# Fitting a nanobody to V-type ATP synthase subunit F

An asparagine, set in a helix beside a broad hydrophobic patch, is the most distinctive residue of this site on bacterial V-type ATP synthase subunit F. Everything said here about structures and binding was computed rather than measured.

Target sequence: MGNNSYKLAIVGTKDQILGFTALGMTAIAVNDFETAREKILGLVSSNVEGASGEMRKEYAIIFVMEEYARQLGKDDYKKINKEALPAVIPIPGIKGSTGYGRERVKKMVEQAVGSDIFG

Starting nanobody: DVQLQESGGGLVQAGGSLRLSCAASGSISRLFAMGWWRQAPGKEREFVARIDLFGDTDLADSVKGRFTISIDSAENTLALQMNRLKPEDTAVYYCFAVTLRLYWGQGTQVTVSS

This is the structural model for those sequences.
């Protein structure tokens, strides 16, 4: 529990993830499921050294556009759910695009960054 | 900061049910996800269930069909309904919440007798 601040990631097409880098998120552009799967699992397994030298997960949340998240299988979820972090959160494509889901994520990330940095 | 407090654990006969609750300080609508892990004596922690900000849930294969995770935003609580309990479900159950930080509760003991 040394450094408790984790990173956030988003995985989707280039147009879908546009603007999330400005929020300090790791934004991963993909154009097919196999690439998305590889990137997601790589983010899940990524560890960093904490303040006391211990290894911990780099990411707390990996947001994934729903069209890719829906294609993850049971074996993928076994790897993802091995630990509490990171959580893979599908962003829904409500209203024919991912605009609603993306906007809610942007707002919550903005609020979380402002809140968690200062307590 | 987020503080989490579990309740609802106890001793139950196999086949029985328990409902765990997790009260969070502050609004749970500002959390990206909440969920439950468990740890039995001598074993590693095991993921049980998670619910995210969009209301989507994910449960471990070992509890699917028996456990249900839900949020009661009026009560600002997370719940885990555990049905058809087995001795293998015996463990300390921990509530967790995810923001840019990971928060854990103290844990609540569930013991299922055969």
């Amino acid at each position: 529990m040394g450094n408790n601040s984790y990173k956030l990631a988003i995985v989707g097409t280039k147009d879908q993830i546009l603007g999330f880098t400005a929020l300090g998120m790791t934004a991963i552009a993909v154009n097919d499921f196999e690439t998305a799967r590889e990137k997601i699992l790589g983010l899940v397994s990524s560890n960093v050294e904490g303040a006391s030298g211990e290894m911990r997960k780099e990411y707390a949340i990996i947001f994934v556009m729903e069209e890719y998240a829906r294609q993850l299988g049971k074996d993928d979820y076994k790897k993802i759910n091995k630990e509490a972090l990171p959580a893979v959160i599908p962003i829904p494509g409500i209203k024919g695009s991912t605009g609603y889901g993306r906007e809610r994520v942007k707002k919550m990330v903005e609020q979380a960054v402002g809140s968690d940095i200062f307590g | 900061d987020v503080q989490l407090q579990e309740s609802g654990g106890g001793l139950v006969q196999a086949g029985g049910s328990l409902r765990l609750s997790c009260a969070a300080s502050g609004s749970i609508s500002r959390l990206f996800a909440m969920g439950w892990w468990r740890q039995a004596p001598g074993k590693e922690r095991e993921f049980v269930a998670r619910i995210d900000l969009f209301g989507d849930t994910d449960l471990a294969d070992s509890v699917k069909g028996r456990f249900t995770i839900s949020i009661d935003s009026a009560e600002n609580t997370l719940a885990l309904q555990m049905n058809r309990l087995k001795p293998e479900d015996t463990a300390v159950y921990y509530c967790f919440a995810v923001t840019l930080r990971l928060y854990w509760g103290q844990g609540t003991q569930v013991t299922v007798s055969s």

Numbering runs sequentially along each chain, without an antibody scheme. In the starting model, that asparagine, target N81, formed hydrogen bonds with binder R50 and D58 in CDR2. Binder F32 in CDR1 and L53 and F54 in CDR2 lay between the target's strands and the helix carrying R104 and M108, while CDR3 reached target Y6 and L85.

Each variant was built on, and compared with, the best design so far, called the working design. Substitutions always refer to the nanobody.

## 1. F32W + V98M

F32W + V98M was predicted to be very harmful. Binder F32 had nestled among target L8, I61, F63, M108, V109 and A112, and binder V98 against target A60, I61 and L85. The variant could not be placed reliably on the target. The larger indole or the longer methionine may have crowded this shared surface, but their effects could not be separated.

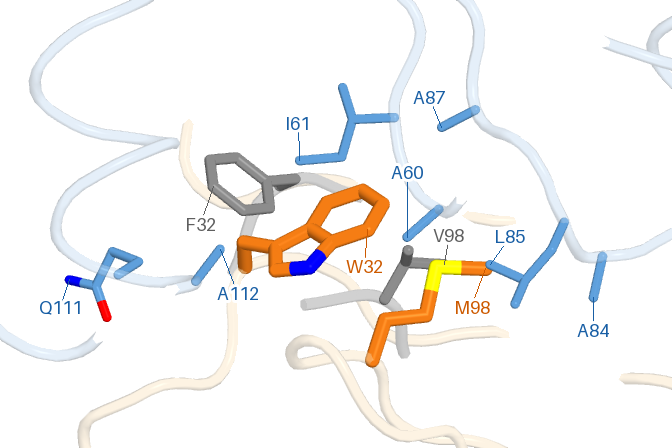
F32W + V98M near target I61, L85 and A112, with old side chains gray, new ones orange and target residues blue. Here and below, any dashes link polar atoms that lie close in one sampled model; a bond that most other predictions lack is treated as absent in the text.

## 2. L31V + I51F

With L31V + I51F, computed binding went up, and this became the working design. Binder position 31 in CDR1 only grazed target M108 as either leucine or valine, and neither residue at position 51 in CDR2 kept a steady contact. The contacts therefore did not explain the gain.

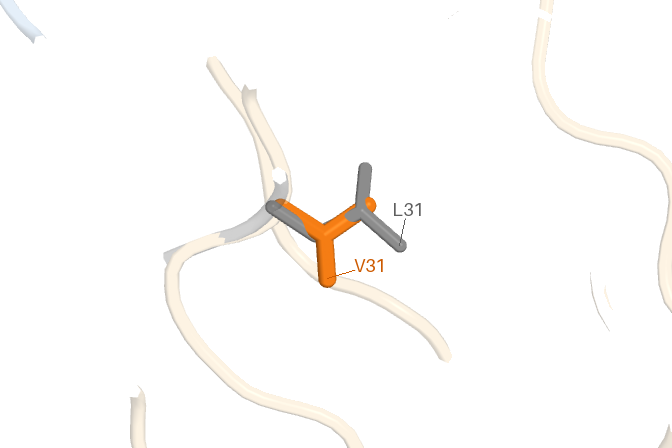
L31V, with no target residue close enough to be drawn.

## 3. D58E + L100Y

D58E + L100Y brought a large predicted loss. Binder E58 gave up the hydrogen bond to target N81 and merely brushed that residue and Y77, while framework W37 lost target K82. In CDR3, Y100 kept leucine's backbone pairing with target Y6 and its contact with L8. Glutamate's extra methylene may have misplaced the carboxylate, although the bulkier tyrosine could also have contributed.

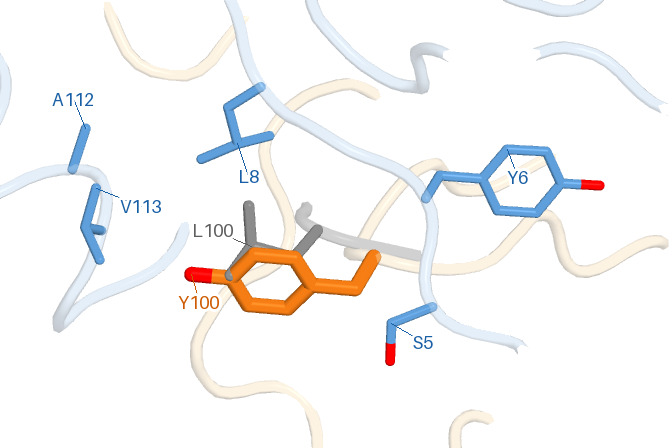
L100Y beside target Y6, L8, A112 and V113.

## 4. R101L

R101L was predicted to weaken binding. The CDR3 arginine had only skimmed target N4 and Y6, whereas leucine settled against Y6, and binder R30 gained contact with target Q111. Added contact thus did not account for the result. A charged side chain may simply suit this edge of the interface better.

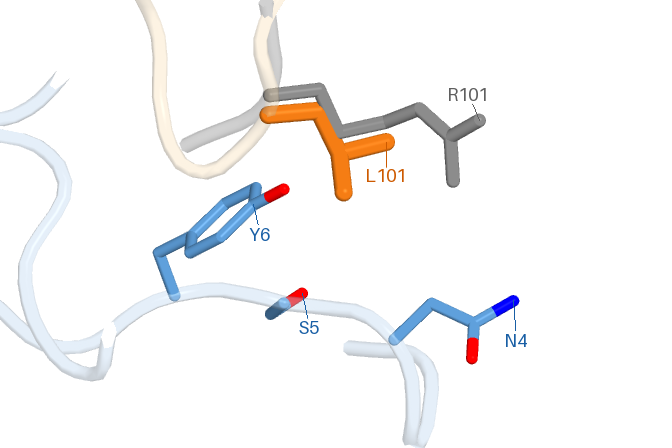
R101L beside target N4, S5 and Y6.

## 5. F32Y + F54I

F32Y + F54I was predicted to destabilize the complex severely, and no dependable binding mode emerged. Binder F32 had rested on target I61, F63 and M108, and binder F54 had spanned target I89, I91, P92, G101, R104 and V105. Tyrosine brings a hydroxyl to a hydrophobic surface, and isoleucine lacks a ring's breadth. Either could have been responsible.

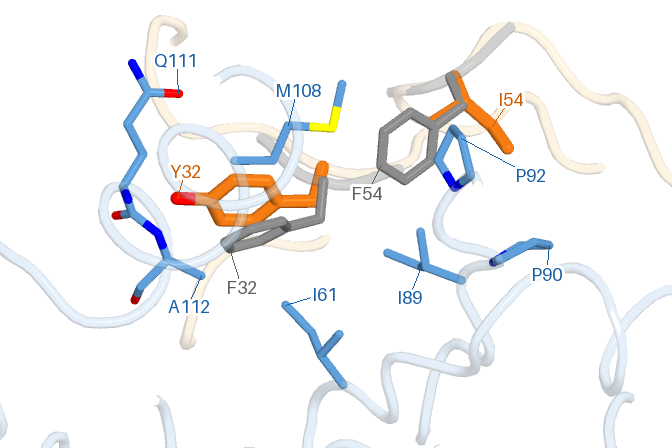
F32Y + F54I among target I61, I89, P92 and M108.

## 6. R30K + D52Y

Computed binding fell steeply with R30K + D52Y. In CDR1, K30 exchanged arginine's contact with target A112 for a hydrogen bond to S115. In CDR2, Y52 kept target I89, added P90 and hydrogen-bonded to the backbone of V88. However, binder L53 lost target I89 and its own backbone hydrogen bond to target R104, and binder V98 lost target A60. The new interactions may have come at the price of displacing neighbors.

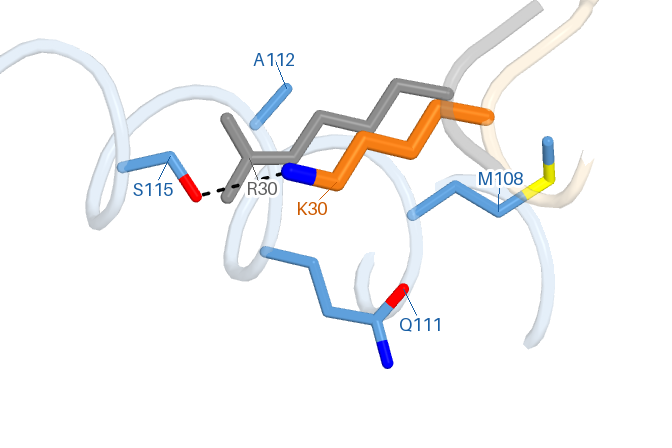
R30K near target M108, Q111, A112 and S115.

## 7. F54Y

F54Y alone was a large predicted loss. Binder F54 had sat between target I89, I91 and P92 on one side and G101, R104 and V105 on the other, but the variant's position on the target was uncertain. A hydroxyl needs room and a polar partner, which this recess may not readily supply.

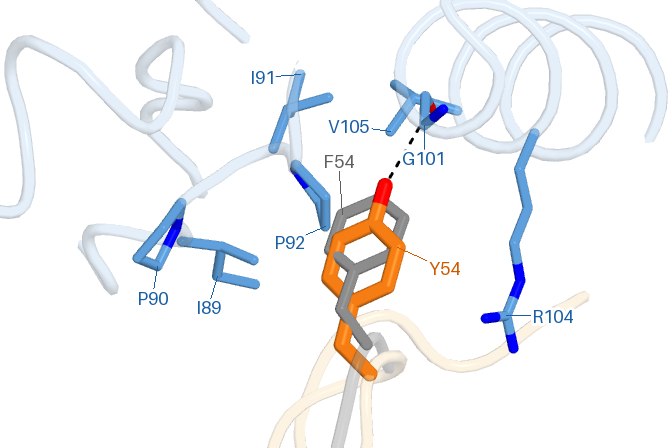
F54Y among target I89, I91, P92, G101, R104 and V105.

## 8. D56N

D56N was predicted to strengthen binding and was carried forward. The CDR2 aspartate had hardly reached target P90, whereas asparagine lay against it and hydrogen-bonded to its backbone. Proline's backbone offers only a carbonyl acceptor. An amide can donate to that oxygen and a carboxylate cannot, which probably explains the gain.

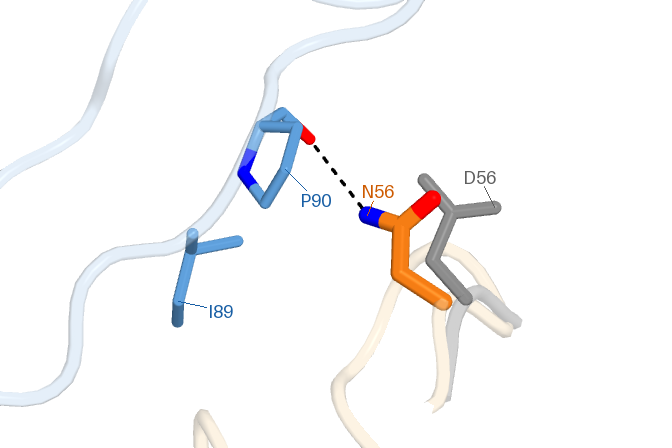
D56N beside target I89 and P90.

## 9. D58M + L102F

D58M + L102F was predicted to be harmful. Binder M58 leaned on target Y77 and N81 without aspartate's hydrogen bond, and binder R50 also lost its bond to N81. In CDR3, F102 added target Y6 to leucine's contacts with A84 and L85, while framework W104 lost target A84. Extra nonpolar contact, including binder F32 reaching target L8, apparently did not repay these losses.

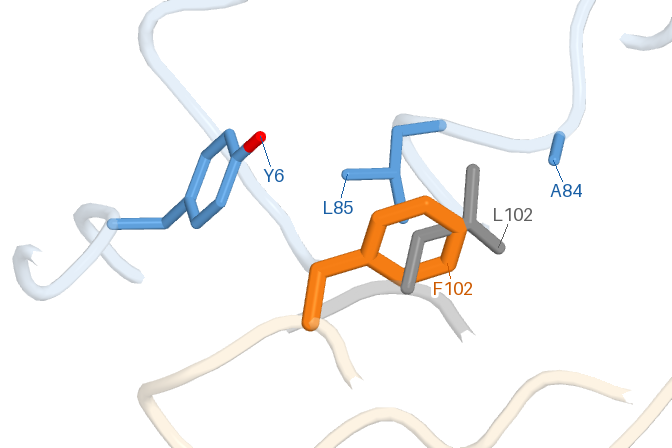
L102F beside target Y6, A84 and L85.

## 10. F32Y + R50Y

F32Y + R50Y was predicted to weaken binding greatly, leaving no trustworthy model of the complex. Binder F32 had covered target I61, F63 and M108, and binder R50 had hydrogen-bonded to target N81. Both variants containing F32Y fared badly, casting suspicion on its hydroxyl, but each also replaced another interface residue.

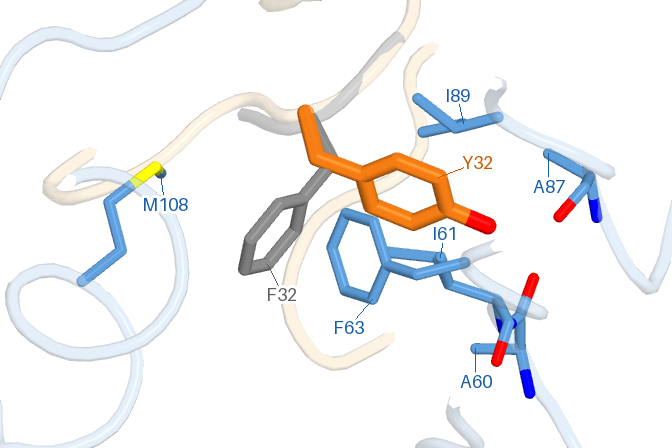
F32Y, with the variant laid onto the earlier design's pose, near target I61, F63, I89 and M108.

## 11. D52T

D52T sent computed binding sharply down. Threonine touched target I89 just as aspartate had, yet binder L53 lost its backbone hydrogen bond to target R104, and binder F54 lost target G101 and R104. Binder R50 and F96 gained contacts around target A84 and A87. This shift suggested that aspartate helps hold the tip of CDR2 against the helix.

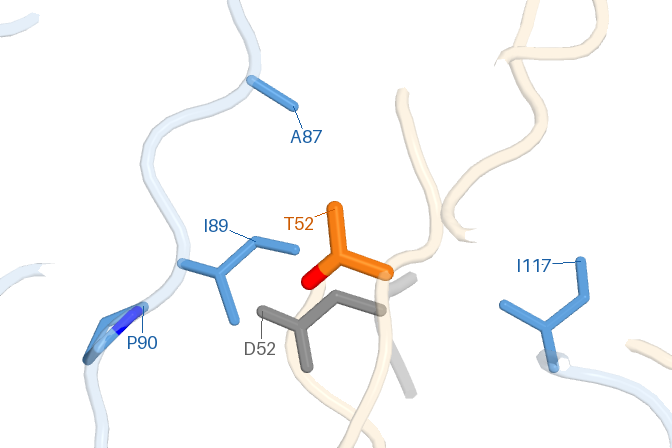
D52T near target A87, I89, P90 and I117.

## 12. D58Y

D58Y was predicted to be very harmful. The ring lay against target Y77, but the hydrogen bond to N81 vanished. So did the bond from binder N56 to target P90 and the contact of binder W104 with target A84. With no accompanying substitution, this was the clearest sign that position 58 favors a short hydrogen-bonding side chain.

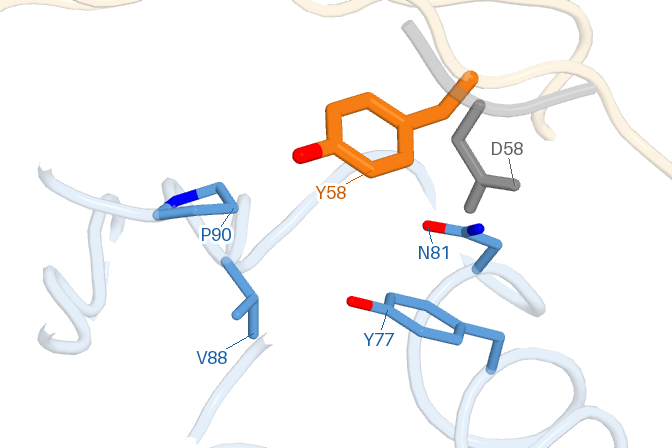
D58Y near target Y77, N81, V88 and P90.

## 13. I28N + F54Y

I28N + F54Y gave a predicted loss. In CDR1, N28 gave up isoleucine's contact with target F118. Binder Y54 stayed against target I89, I91, P92 and G101 and hydrogen-bonded to the G101 backbone, but lost R104 and V105. Tyrosine could therefore be accommodated, perhaps at the cost of fit against the helix. Since both position 28 and position 56 differed from variant 7, the milder loss could not be assigned to either.

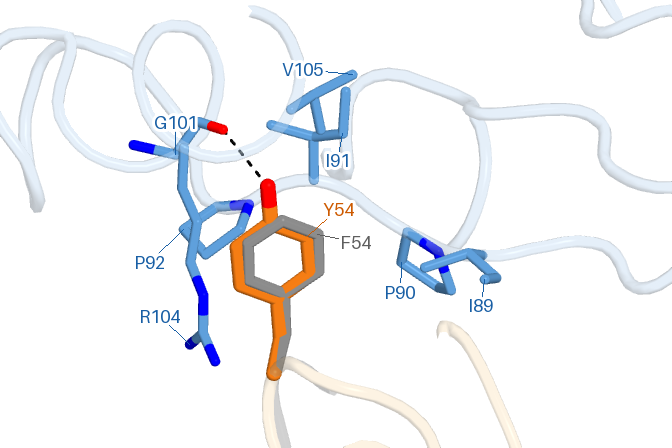
F54Y among target I89, P92, G101, R104 and V105.

## 14. D52S

D52S was predicted to destabilize the complex greatly. Serine kept the contact with target I89, but binder L53 again lost its backbone hydrogen bond to target R104, and binder D58 lost its bond to target N81. New contacts with target A84, A87 and F118 did not compensate. Because serine is small, bulk alone could not explain the losses at position 52, and the carboxylate itself seemed to matter.

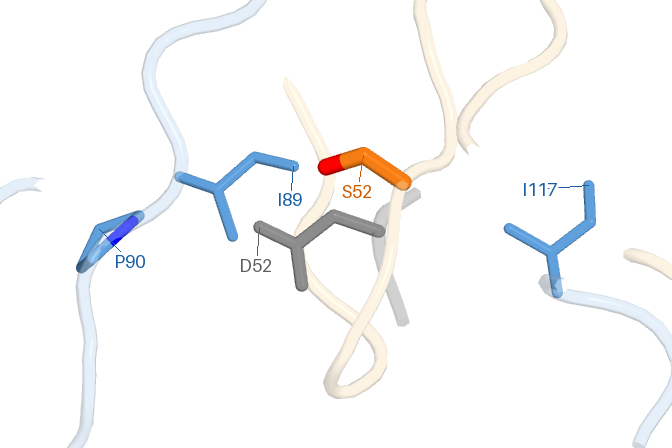
D52S near target I89, P90 and I117.

## 15. F51V + D52I

A large predicted loss followed F51V + D52I, and the variant had no reliable placement. Binder F51 had only grazed target I117, while binder D52 had touched target I89. Removing the carboxylate again was the likelier cause, though shrinking position 51 may have added to it.

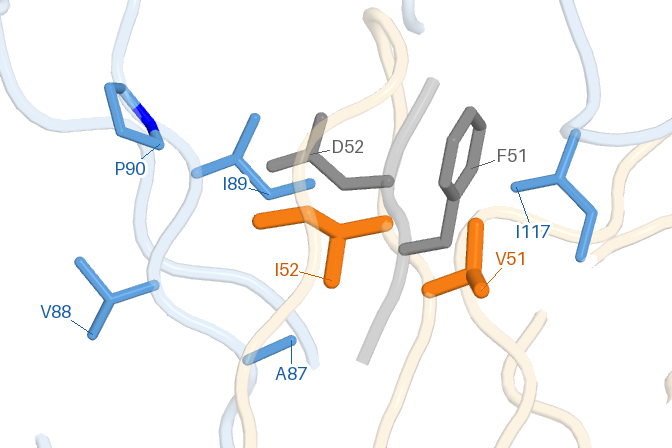
F51V + D52I near target A87, V88, I89, P90 and I117.

## 16. L53F

L53F was predicted to be harmless but no real help, so the working design kept leucine. The ring retained target M108 and the backbone hydrogen bond to R104, and traded I89 for F63, R104 and V105. This position seemed able to take either hydrophobic shape with that bond intact.

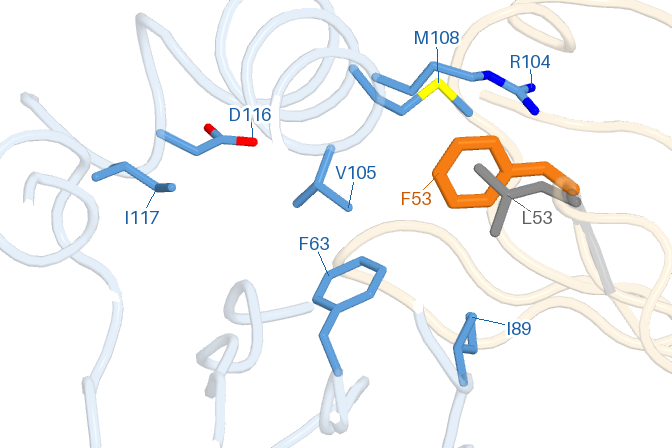
L53F among target F63, I89, R104, V105 and M108.

## 17. V31F + V98I

V31F + V98I was predicted to stabilize the complex and was kept. Binder V31 had by then been touching target I117 and pairing with its backbone, whereas F31 only brushed target M108. Binder I98 kept valine's partners, target A60, I61 and L85. Nearby, binder F32 regained target L8 and A112, and binder L100 regained target V113. Better seating on the hydrophobic patch was a plausible explanation, but neither substitution was tested alone.

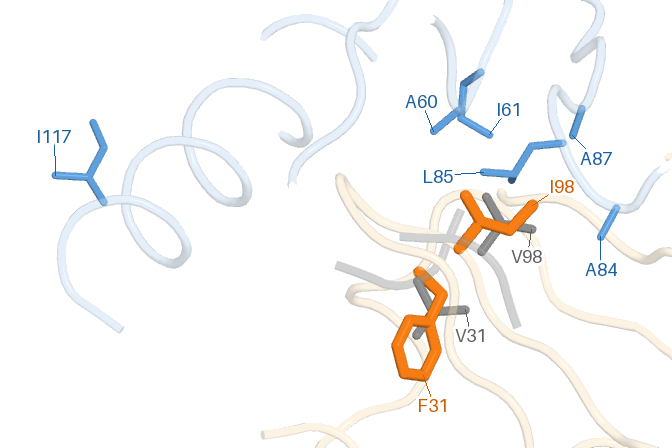
V31F + V98I near target A60, I61, L85 and I117.

## What this target wants from a binder

Variant 17 was the best design overall. It differed from the start by L31F + I51F + D56N + V98I, with a large predicted gain and a confidently modelled interface.

Final nanobody: DVQLQESGGGLVQAGGSLRLSCAASGSISRFFAMGWWRQAPGKEREFVARFDLFGNTDLADSVKGRFTISIDSAENTLALQMNRLKPEDTAVYYCFAITLRLYWGQGTQVTVSS

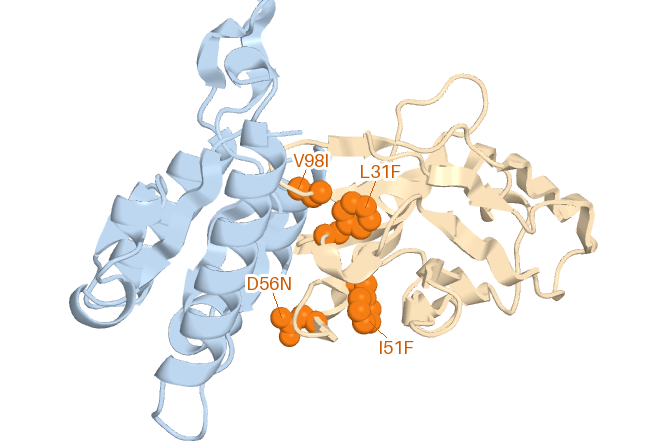
The final complex, with the target pale blue, the binder pale orange and side chains that differ from the start as orange spheres.

The predictions favored a close-fitting hydrophobic center. Binder F32 covered target L8, I61, F63 and M108, binder F54 filled the recess by target I91 and V105, and binder I98 met target I61 and L85. Position 53 accepted leucine or phenylalanine. Binder L100 paired with the backbone of target Y6, while L102, W37 and W104 gathered around target A84.

Around that center, the predictions favored precisely placed polar groups: binder R50 and D58 for target N81, an amide at 56 for the target P90 backbone, and aspartate at 52, apparently to support CDR2. Arginine was preferred to leucine at 101, and in the final model it formed a salt bridge with target D116, as binder D61 did with target K74.

The predictions argued against replacing binder D52, lengthening D58 or adding a hydroxyl to F54. Larger rings at 32 were also suspect, though tested only in pairs. Above all, they disfavored gaining surface contact at the expense of the hydrogen bonds to target N81 and R104.